The starting design is a 94-residue helical minibinder with no well-defined predicted position on its target, a DUF1573 domain-containing protein. All structures and shifts in binding described here are computed, and none has been checked by experiment.

Target sequence: MKKIIFFFLIAAFLCACENKLQPESKVSNALEVSQKTMSPEDYPVMTFAETNFDFGKIKQGDVVTHIFKFTNTGKTPLIIQGATGSCGCTVPETPKDPVSPGASSQIKVVFNSAGKEHRQSKTVTVVANTNPAETKIGITADVEIPAPAKR

Starting binder: GKKEEEEFVKKFEKFMKEVLEKEFPNFSEKKRKEILKLAKEAGKEMAKKWKKDLKWMLKILKSKNLPMRYQYFFQLGNKSKKLKELYKLLKESQ

Modelled complex:
Amino acid sequence: MKKIIFFFLIAAFLCACENKLQPESKVSNALEVSQKTMSPEDYPVMTFAETNFDFGKIKQGDVVTHIFKFTNTGKTPLIIQGATGSCGCTVPETPKDPVSPGASSQIKVVFNSAGKEHRQSKTVTVVANTNPAETKIGITADVEIPAPAKR
Amino acid sequence: GKKEEEEFVKKFEKFMKEVLEKEFPNFSEKKRKEILKLAKEAGKEMAKKWKKDLKWMLKILKSKNLPMRYQYFFQLGNKSKKLKELYKLLKESQ
């Protein structure tokens, strides 16, 4: 049974695929093969000193900034594709160049509290050549609403 | 240095030659020549742009670990204009 199924798959492959292998599919296959055959130690590793930061109490309208420091503790260079905040109020800045093994770098996160109130929790998703590809870091704040000016 | 930059460009071209032979054996000679010319240009751009990382990039190119070479240089592709153009050309049919 397995040998018969295996021959049918080979025959279908030879008949269907050999006329038109697209260059795009070969590039995609090379990347997929690389990911399937890589061991965990072949990936870079972002090791953050902290993955969450609490700004504490801030006044509504404050723009606050935190630096998330990390080290590439893996054995291969780290490439950060980018990062996105969970809202437009949270803007990350990431290294543009590769981060060498053993080197440290940072992700700057800016939080604009305009129009926000009370407890805020925001996530930044960092996409890199790590495994898994997505790393989440976060900030929290307690946004104080200004007291009424009119009494 | 200048010697490391020249070595990097040469080894990156060799890597791309290996990729063409292994993954794209049916490309025309004209297309292979075009890709290798662009690989030389991309190698020069990478060596200048990431001069501080040149020793690491050379170490990766000298590695027998083929998946690591693919992962690094293909995922680096959106960080360099010439490298992006090179991979676009690989994705096109003849």

Each trial changes the current lead, initially the starting binder, and is compared with it.

## Trial 1

What happens with F24M in a loop and E92D in helix 5?

Result: Predicted affinity holds level, and neither change is kept. A flexible side chain in place of a ring, together with a shorter acid, leaves the binder without a definite site.

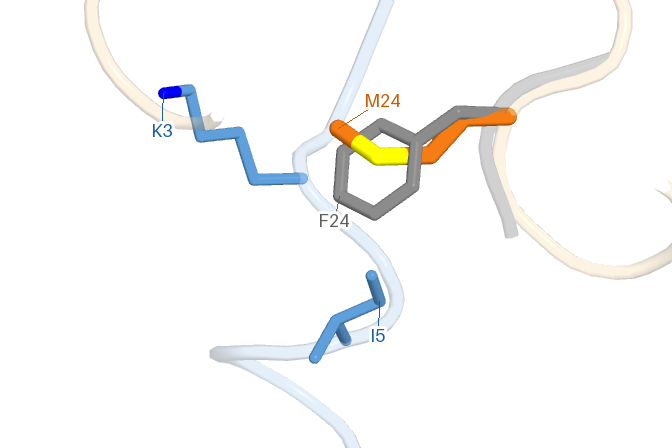
F24M near target K3 and I5, with the old binder overlaid on the new pose; close-ups show old side chains in gray, new ones in orange and target residues in blue. Only one of the repeated predictions is pictured each time, with dashes for its possible hydrogen bonds; the text follows the consensus of the predictions, so the two can differ.

## Trial 2

How do Y70H and F74V in helix 4 fare alongside L90F in helix 5?

Result: Predicted affinity is about the same, so the current lead stays. Two aromatic side chains shrink and a leucine gives way to a ring, but placement remains uncertain.

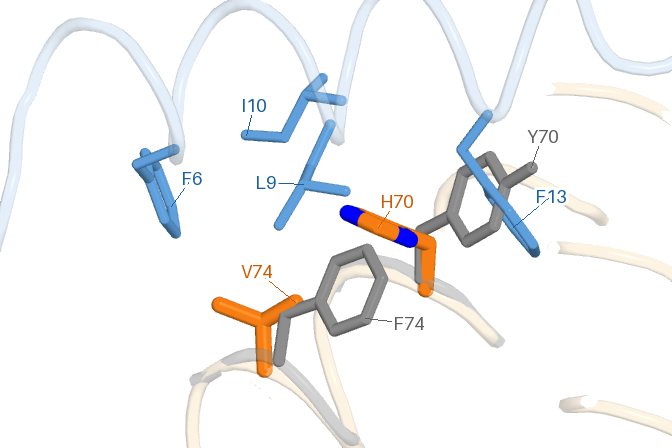
Y70H and F74V, overlaid in the new pose, near target F6, L9, I10 and F13.

## Trial 3

What follows from E23W in helix 1 and W56F in helix 3?

Result: The pair is expected to reduce affinity and is dropped. One change trades a charge for a bulky ring, and the other shrinks a ring. Neither design docks reliably, so contacts cannot explain the loss.

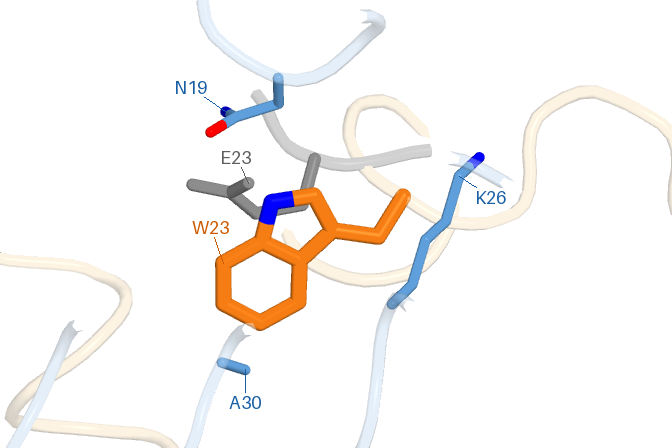
E23W beside target N19, K26 and A30.

## Trial 4

Do the loop changes P25D and F27L alter the prediction?

Result: Predicted affinity hardly moves, and both are set aside. Replacing proline should loosen the loop, and leucine keeps position 27 hydrophobic, but no clear binding mode emerges.

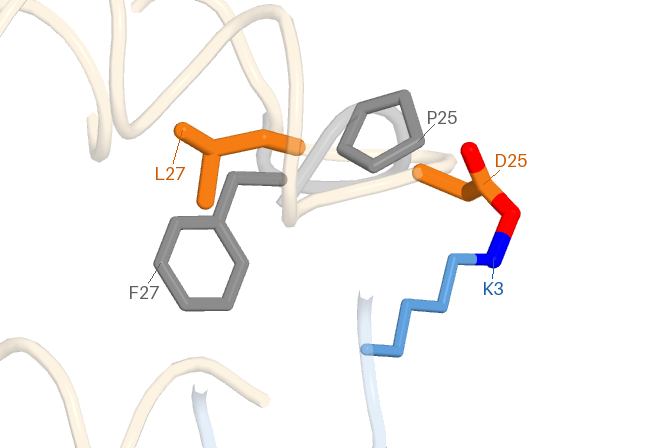
P25D and F27L, overlaid in the new pose, near target K3.

## Trial 5

What do P67M and L76V do in helix 4?

Result: Predicted affinity falls, and the current lead stands. Valine is shorter than leucine and less suited to helices, but without a reliable interface neither change can be singled out.

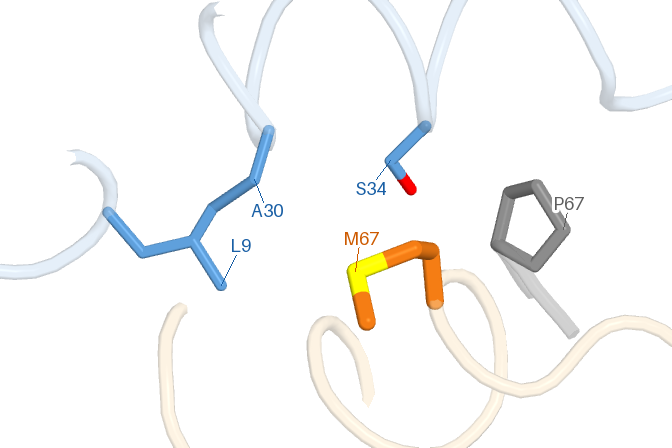
P67M, overlaid in the new pose, near target L9, A30 and S34.

## Trial 6

How does the single loop change W50Y fare?

Result: It is predicted to destabilize the complex and is discarded. Tryptophan's broader ring may offer useful surface, though both binders are placed too uncertainly to show where.

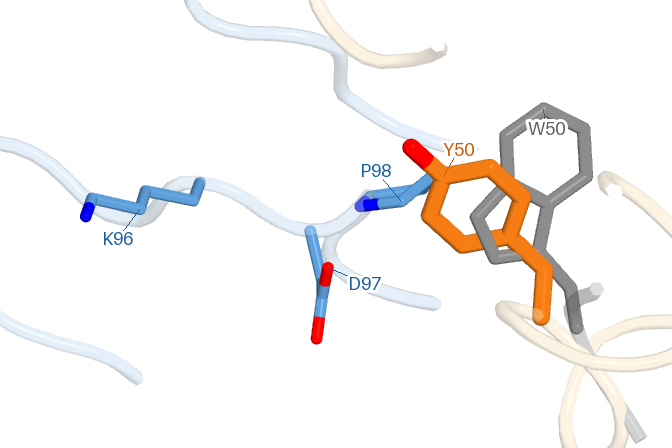
W50Y beside target K96, D97 and P98.

## Trial 7

What comes of L76F in helix 4 with K91A in helix 5?

Result: Predicted affinity decreases, so the starting binder remains the current lead. The pair adds aromatic bulk and removes a positive charge, with no dependable contacts to reveal which matters.

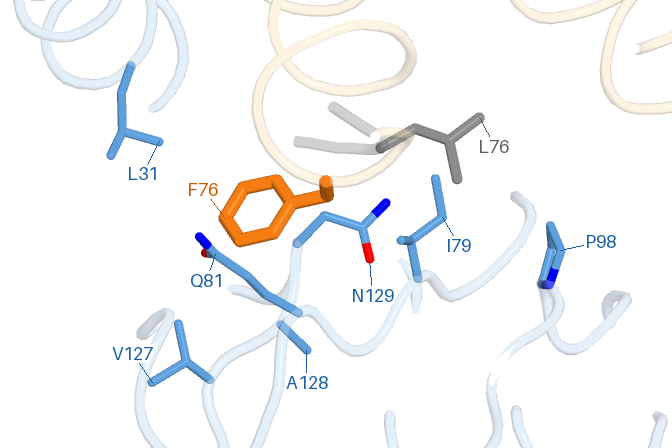
L76F near target L31, I79, Q81 and N129.

## Trial 8

What does M68L do in helix 4?

Result: Predicted affinity rises, and this becomes the current lead. The binder now takes a defined position, with its L68 against target loop residue T76. Leucine is branched and less flexible than methionine, which may give a steadier fit against threonine's methyl group.

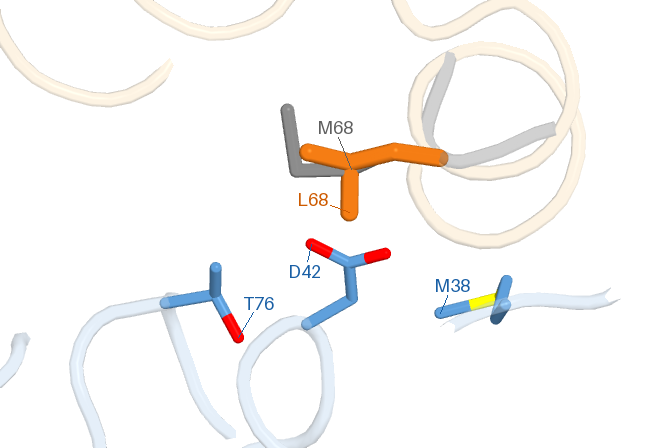
M68L, overlaid in the new pose, near target M38, D42 and T76.

## Trial 9

What happens when D53E lengthens an acid in helix 3?

Result: The change is expected to enhance affinity and is kept. Binder D53 hydrogen-bonds to target S100, whereas E53 rests against target P98, suggesting that the extra methylene finds useful nonpolar contact. Elsewhere, binder P67 meets target S34 and binder K79 meets target I79, while binder Y70 leaves target F6, so the gain may not be purely local.

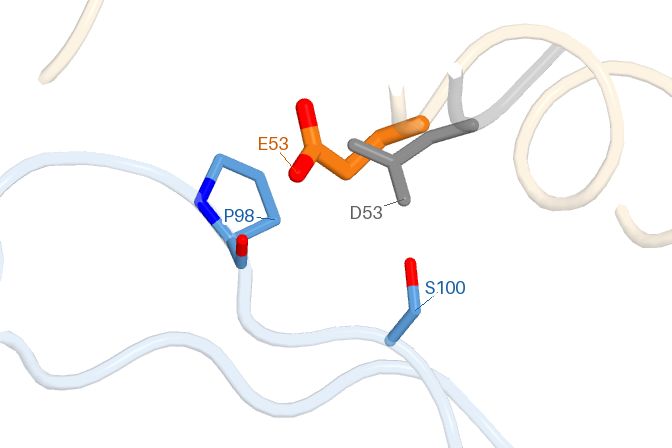
D53E beside target P98 and S100.

## Trial 10

How do E53I in helix 3 and Y72F in helix 4 fare together?

Result: Predicted affinity increases, and both carry forward. Binder I53 keeps the glutamate's contact with target P98 and also reaches target P77 and S100. Binder F72 lies against target P77 and I79, as the tyrosine does, while binder I60 loses target P77.

Shedding a charge and a hydroxyl plausibly suits this proline-rich, largely nonpolar surface, though the two contributions cannot be separated.

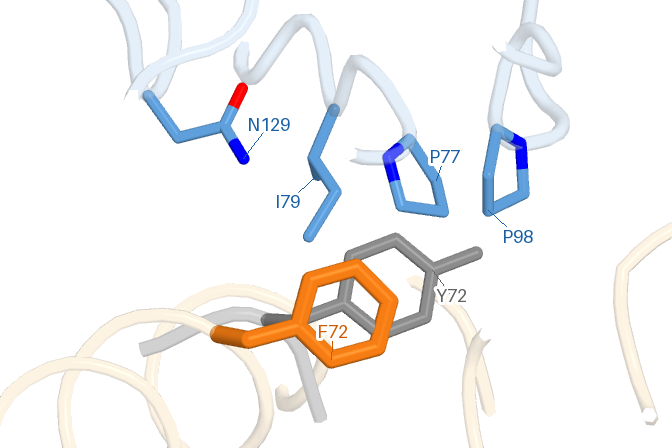
Y72F near target P77, I79, P98 and N129.

## Trial 11

What follows from Q71Y in helix 4 and E92D in helix 5?

Result: The pair is predicted to stabilize the complex and joins the current lead. Binder Q71 touches target L31 and M38; Y71 instead nestles among target M38, Y43 and N129. Binder L68 also gains contact with target D42.

An aromatic ring suits methionine and tyrosine neighbours, and position 92 has no lasting contact before or after. Q71Y is therefore the likelier contributor, although it is not tested alone.

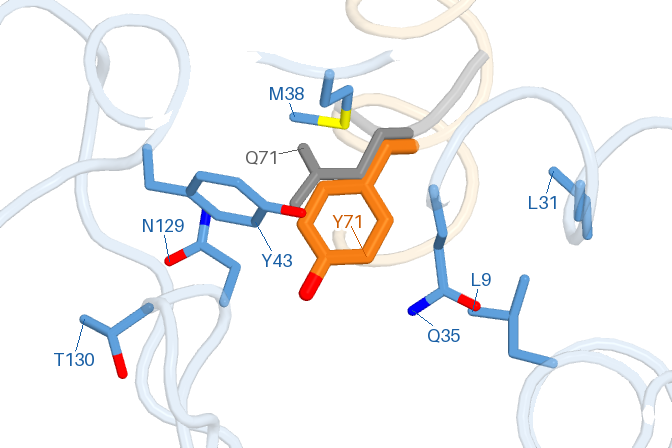
Q71Y among target L31, Q35, M38, Y43 and N129.

## Trial 12

What do L68Q and F72L in helix 4 do alongside K91E in helix 5?

Result: Predicted affinity falls sharply, and all three are rejected. Binder Q68 only grazes target D42 and T76, and binder L72 only brushes target P77 and I79, where L68 and F72 sit snugly. The binder shifts, its E91 hydrogen-bonding to target S25 and touching target V27. These contacts apparently cannot make up for looser packing along helix 4.

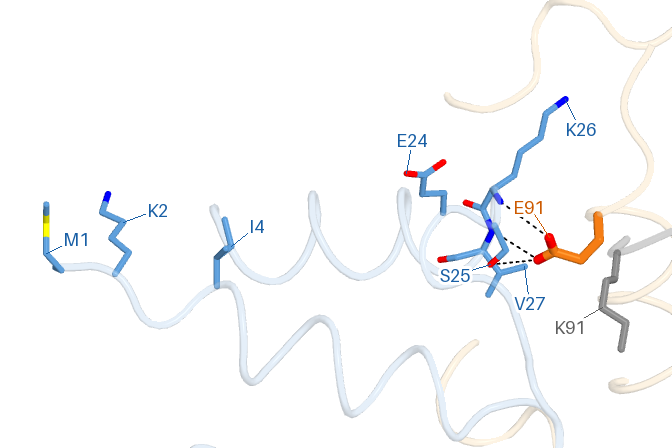
K91E near target E24, S25, K26 and V27.

## Trial 13

What comes of E23I in helix 1 with S93E in helix 5?

Result: The pair is expected to reduce affinity greatly and is dropped. The binder no longer has a reliable placement. Neither original residue holds steadily to the target in the current lead, so the contacts leave this loss unexplained.

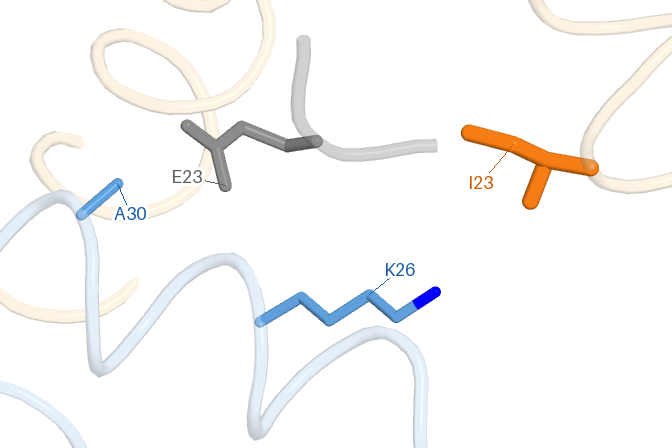
E23I near target K26 and A30, with the variant overlaid on the earlier pose.

## Trial 14

How do K11E in helix 1, K51P in helix 3 and Y87F in helix 5 fare?

Result: Predicted affinity rises, making this the current lead. None of these positions engages the target consistently, before or after, but binder N78 gains contact with target Q81. The effect may be indirect, perhaps through altered charge or a stiffer start to helix 3.

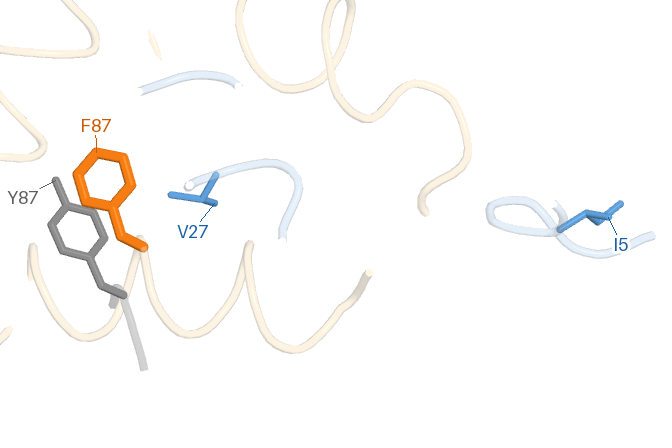
Y87F near target I5 and V27.

## Trial 15

What happens with P67E in helix 4 and F87L in helix 5?

Result: Predicted affinity is essentially unchanged, and neither is kept. Binder E67 retains proline's contact with target S34 and adds target T37, while position 87 still has no steady partner. Binder L68 loses target T76 and binder N78 loses its packing with target Q81, so gains and losses may cancel.

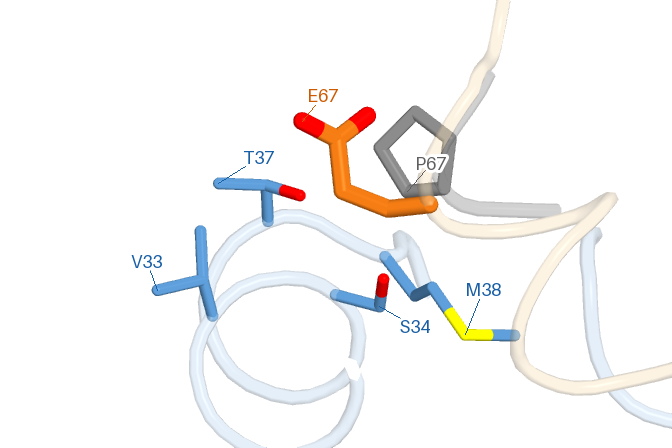
P67E beside target V33, S34, T37 and M38.

## Trial 16

What does F72A do in helix 4?

Result: It is predicted to destabilize the complex severely and is discarded. Alanine loses the ring's contacts with target P77 and I79. The binder shifts, separating its W56 from target P101 and its I60 from target T76, and breaking the hydrogen bond from its N65 to target D42.

This isolated change suggests that F72 anchors the wider interface, and that F72L may have contributed to the loss in trial 12.

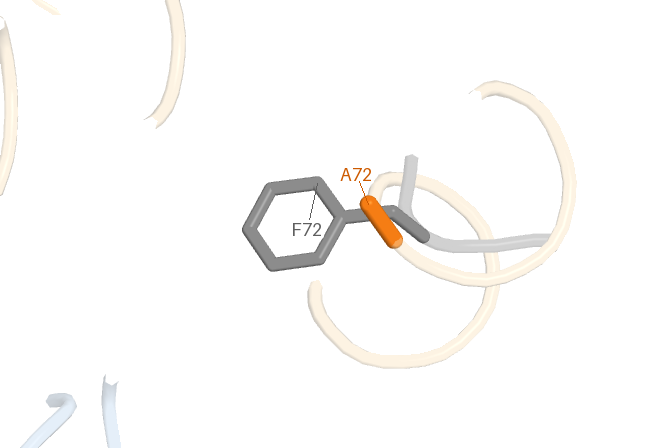
F72A, with the old binder overlaid on the new pose.

## Trial 17

How does K91I fare in helix 5?

Result: Predicted affinity stays about level, and the current lead is retained. Binder K91 skims target V27, whereas I91 lies against target I10 and L14 in a shifted pose. Binder E23 and F24 now meet target F6, and binder F74 meets target L9. Reaching this hydrophobic stretch seems to offer another arrangement with no net advantage.

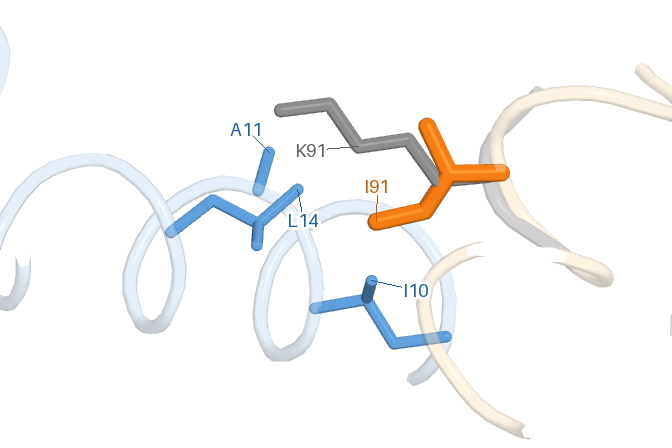
K91I, overlaid in the new pose, near target I10, A11 and L14.

## Trial 18

What follows from N26E in a loop and P67S in helix 4?

Result: Little difference in affinity is predicted, and neither change is adopted. Binder E26 forms a salt bridge with target K26, where the asparagine has no regular partner. Binder S67 keeps the contact with target S34 and hydrogen-bonds to target T37. These polar links may only repay the cost of displacing water.

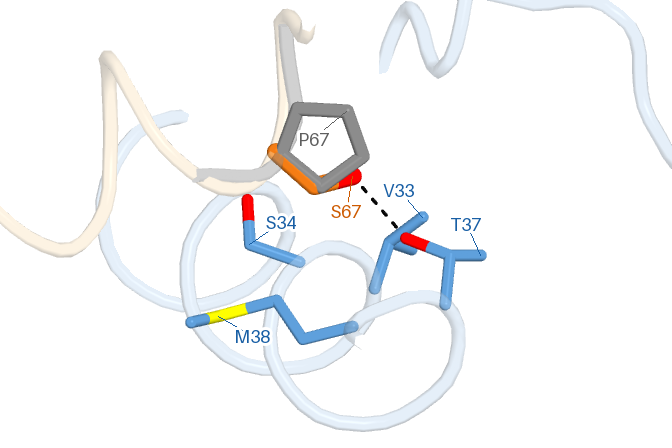
P67S beside target V33, S34, T37 and M38.

## The final design

The best design comes from trial 14, with predicted affinity far above the start and a confidently modelled interface. It carries K11E, K51P, D53I, M68L, Q71Y, Y72F, Y87F and E92D.

Final binder: GKKEEEEFVKEFEKFMKEVLEKEFPNFSEKKRKEILKLAKEAGKEMAKKWPKILKWMLKILKSKNLPLRYYFFFQLGNKSKKLKELFKLLKDSQ

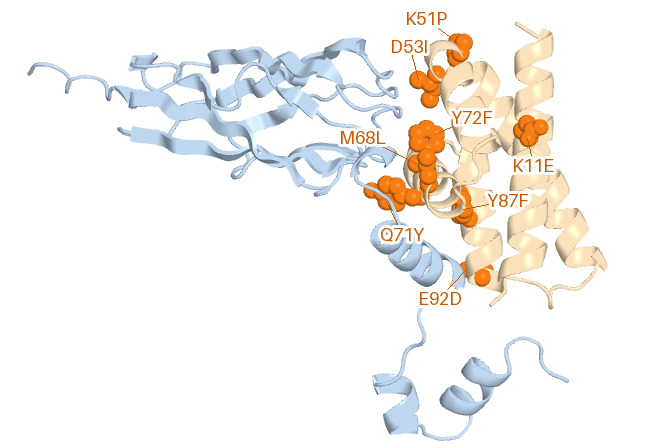
The final complex, with the target in pale blue, the binder in pale orange and side chains that differ from the start as orange spheres.

## What this target wants

The predictions favor nonpolar side chains on binder helices 3 and 4 against the target's loops. Phenylalanine at 72 covers target P77 and I79, and leucine at 68 meets target D42 and T76. With evidence only from paired changes, they also favor isoleucine at 53 against target P77, P98 and S100, and tyrosine at 71 among target Q35, M38, Y43 and N129.

Around this core, binder W50 contacts target D97 and P98, binder W56 contacts target P77 and P101, and binder L76 contacts target I79. Hydrogen bonds join binder N65 to target D42, and binder Q75 and N78 to target Q81.

Above all, the predictions argue against shrinking binder F72. Predicted affinity also falls in every trial that makes position 68 polar or replaces binder W50, W56, L76 or E23, whose final contact is a backbone hydrogen bond with target K26. Of these, only W50 is tested alone. Extra contacts from binder positions 26, 67 and 91 bring no predicted gain in the variants tried, so preserving the aromatic and aliphatic core comes first.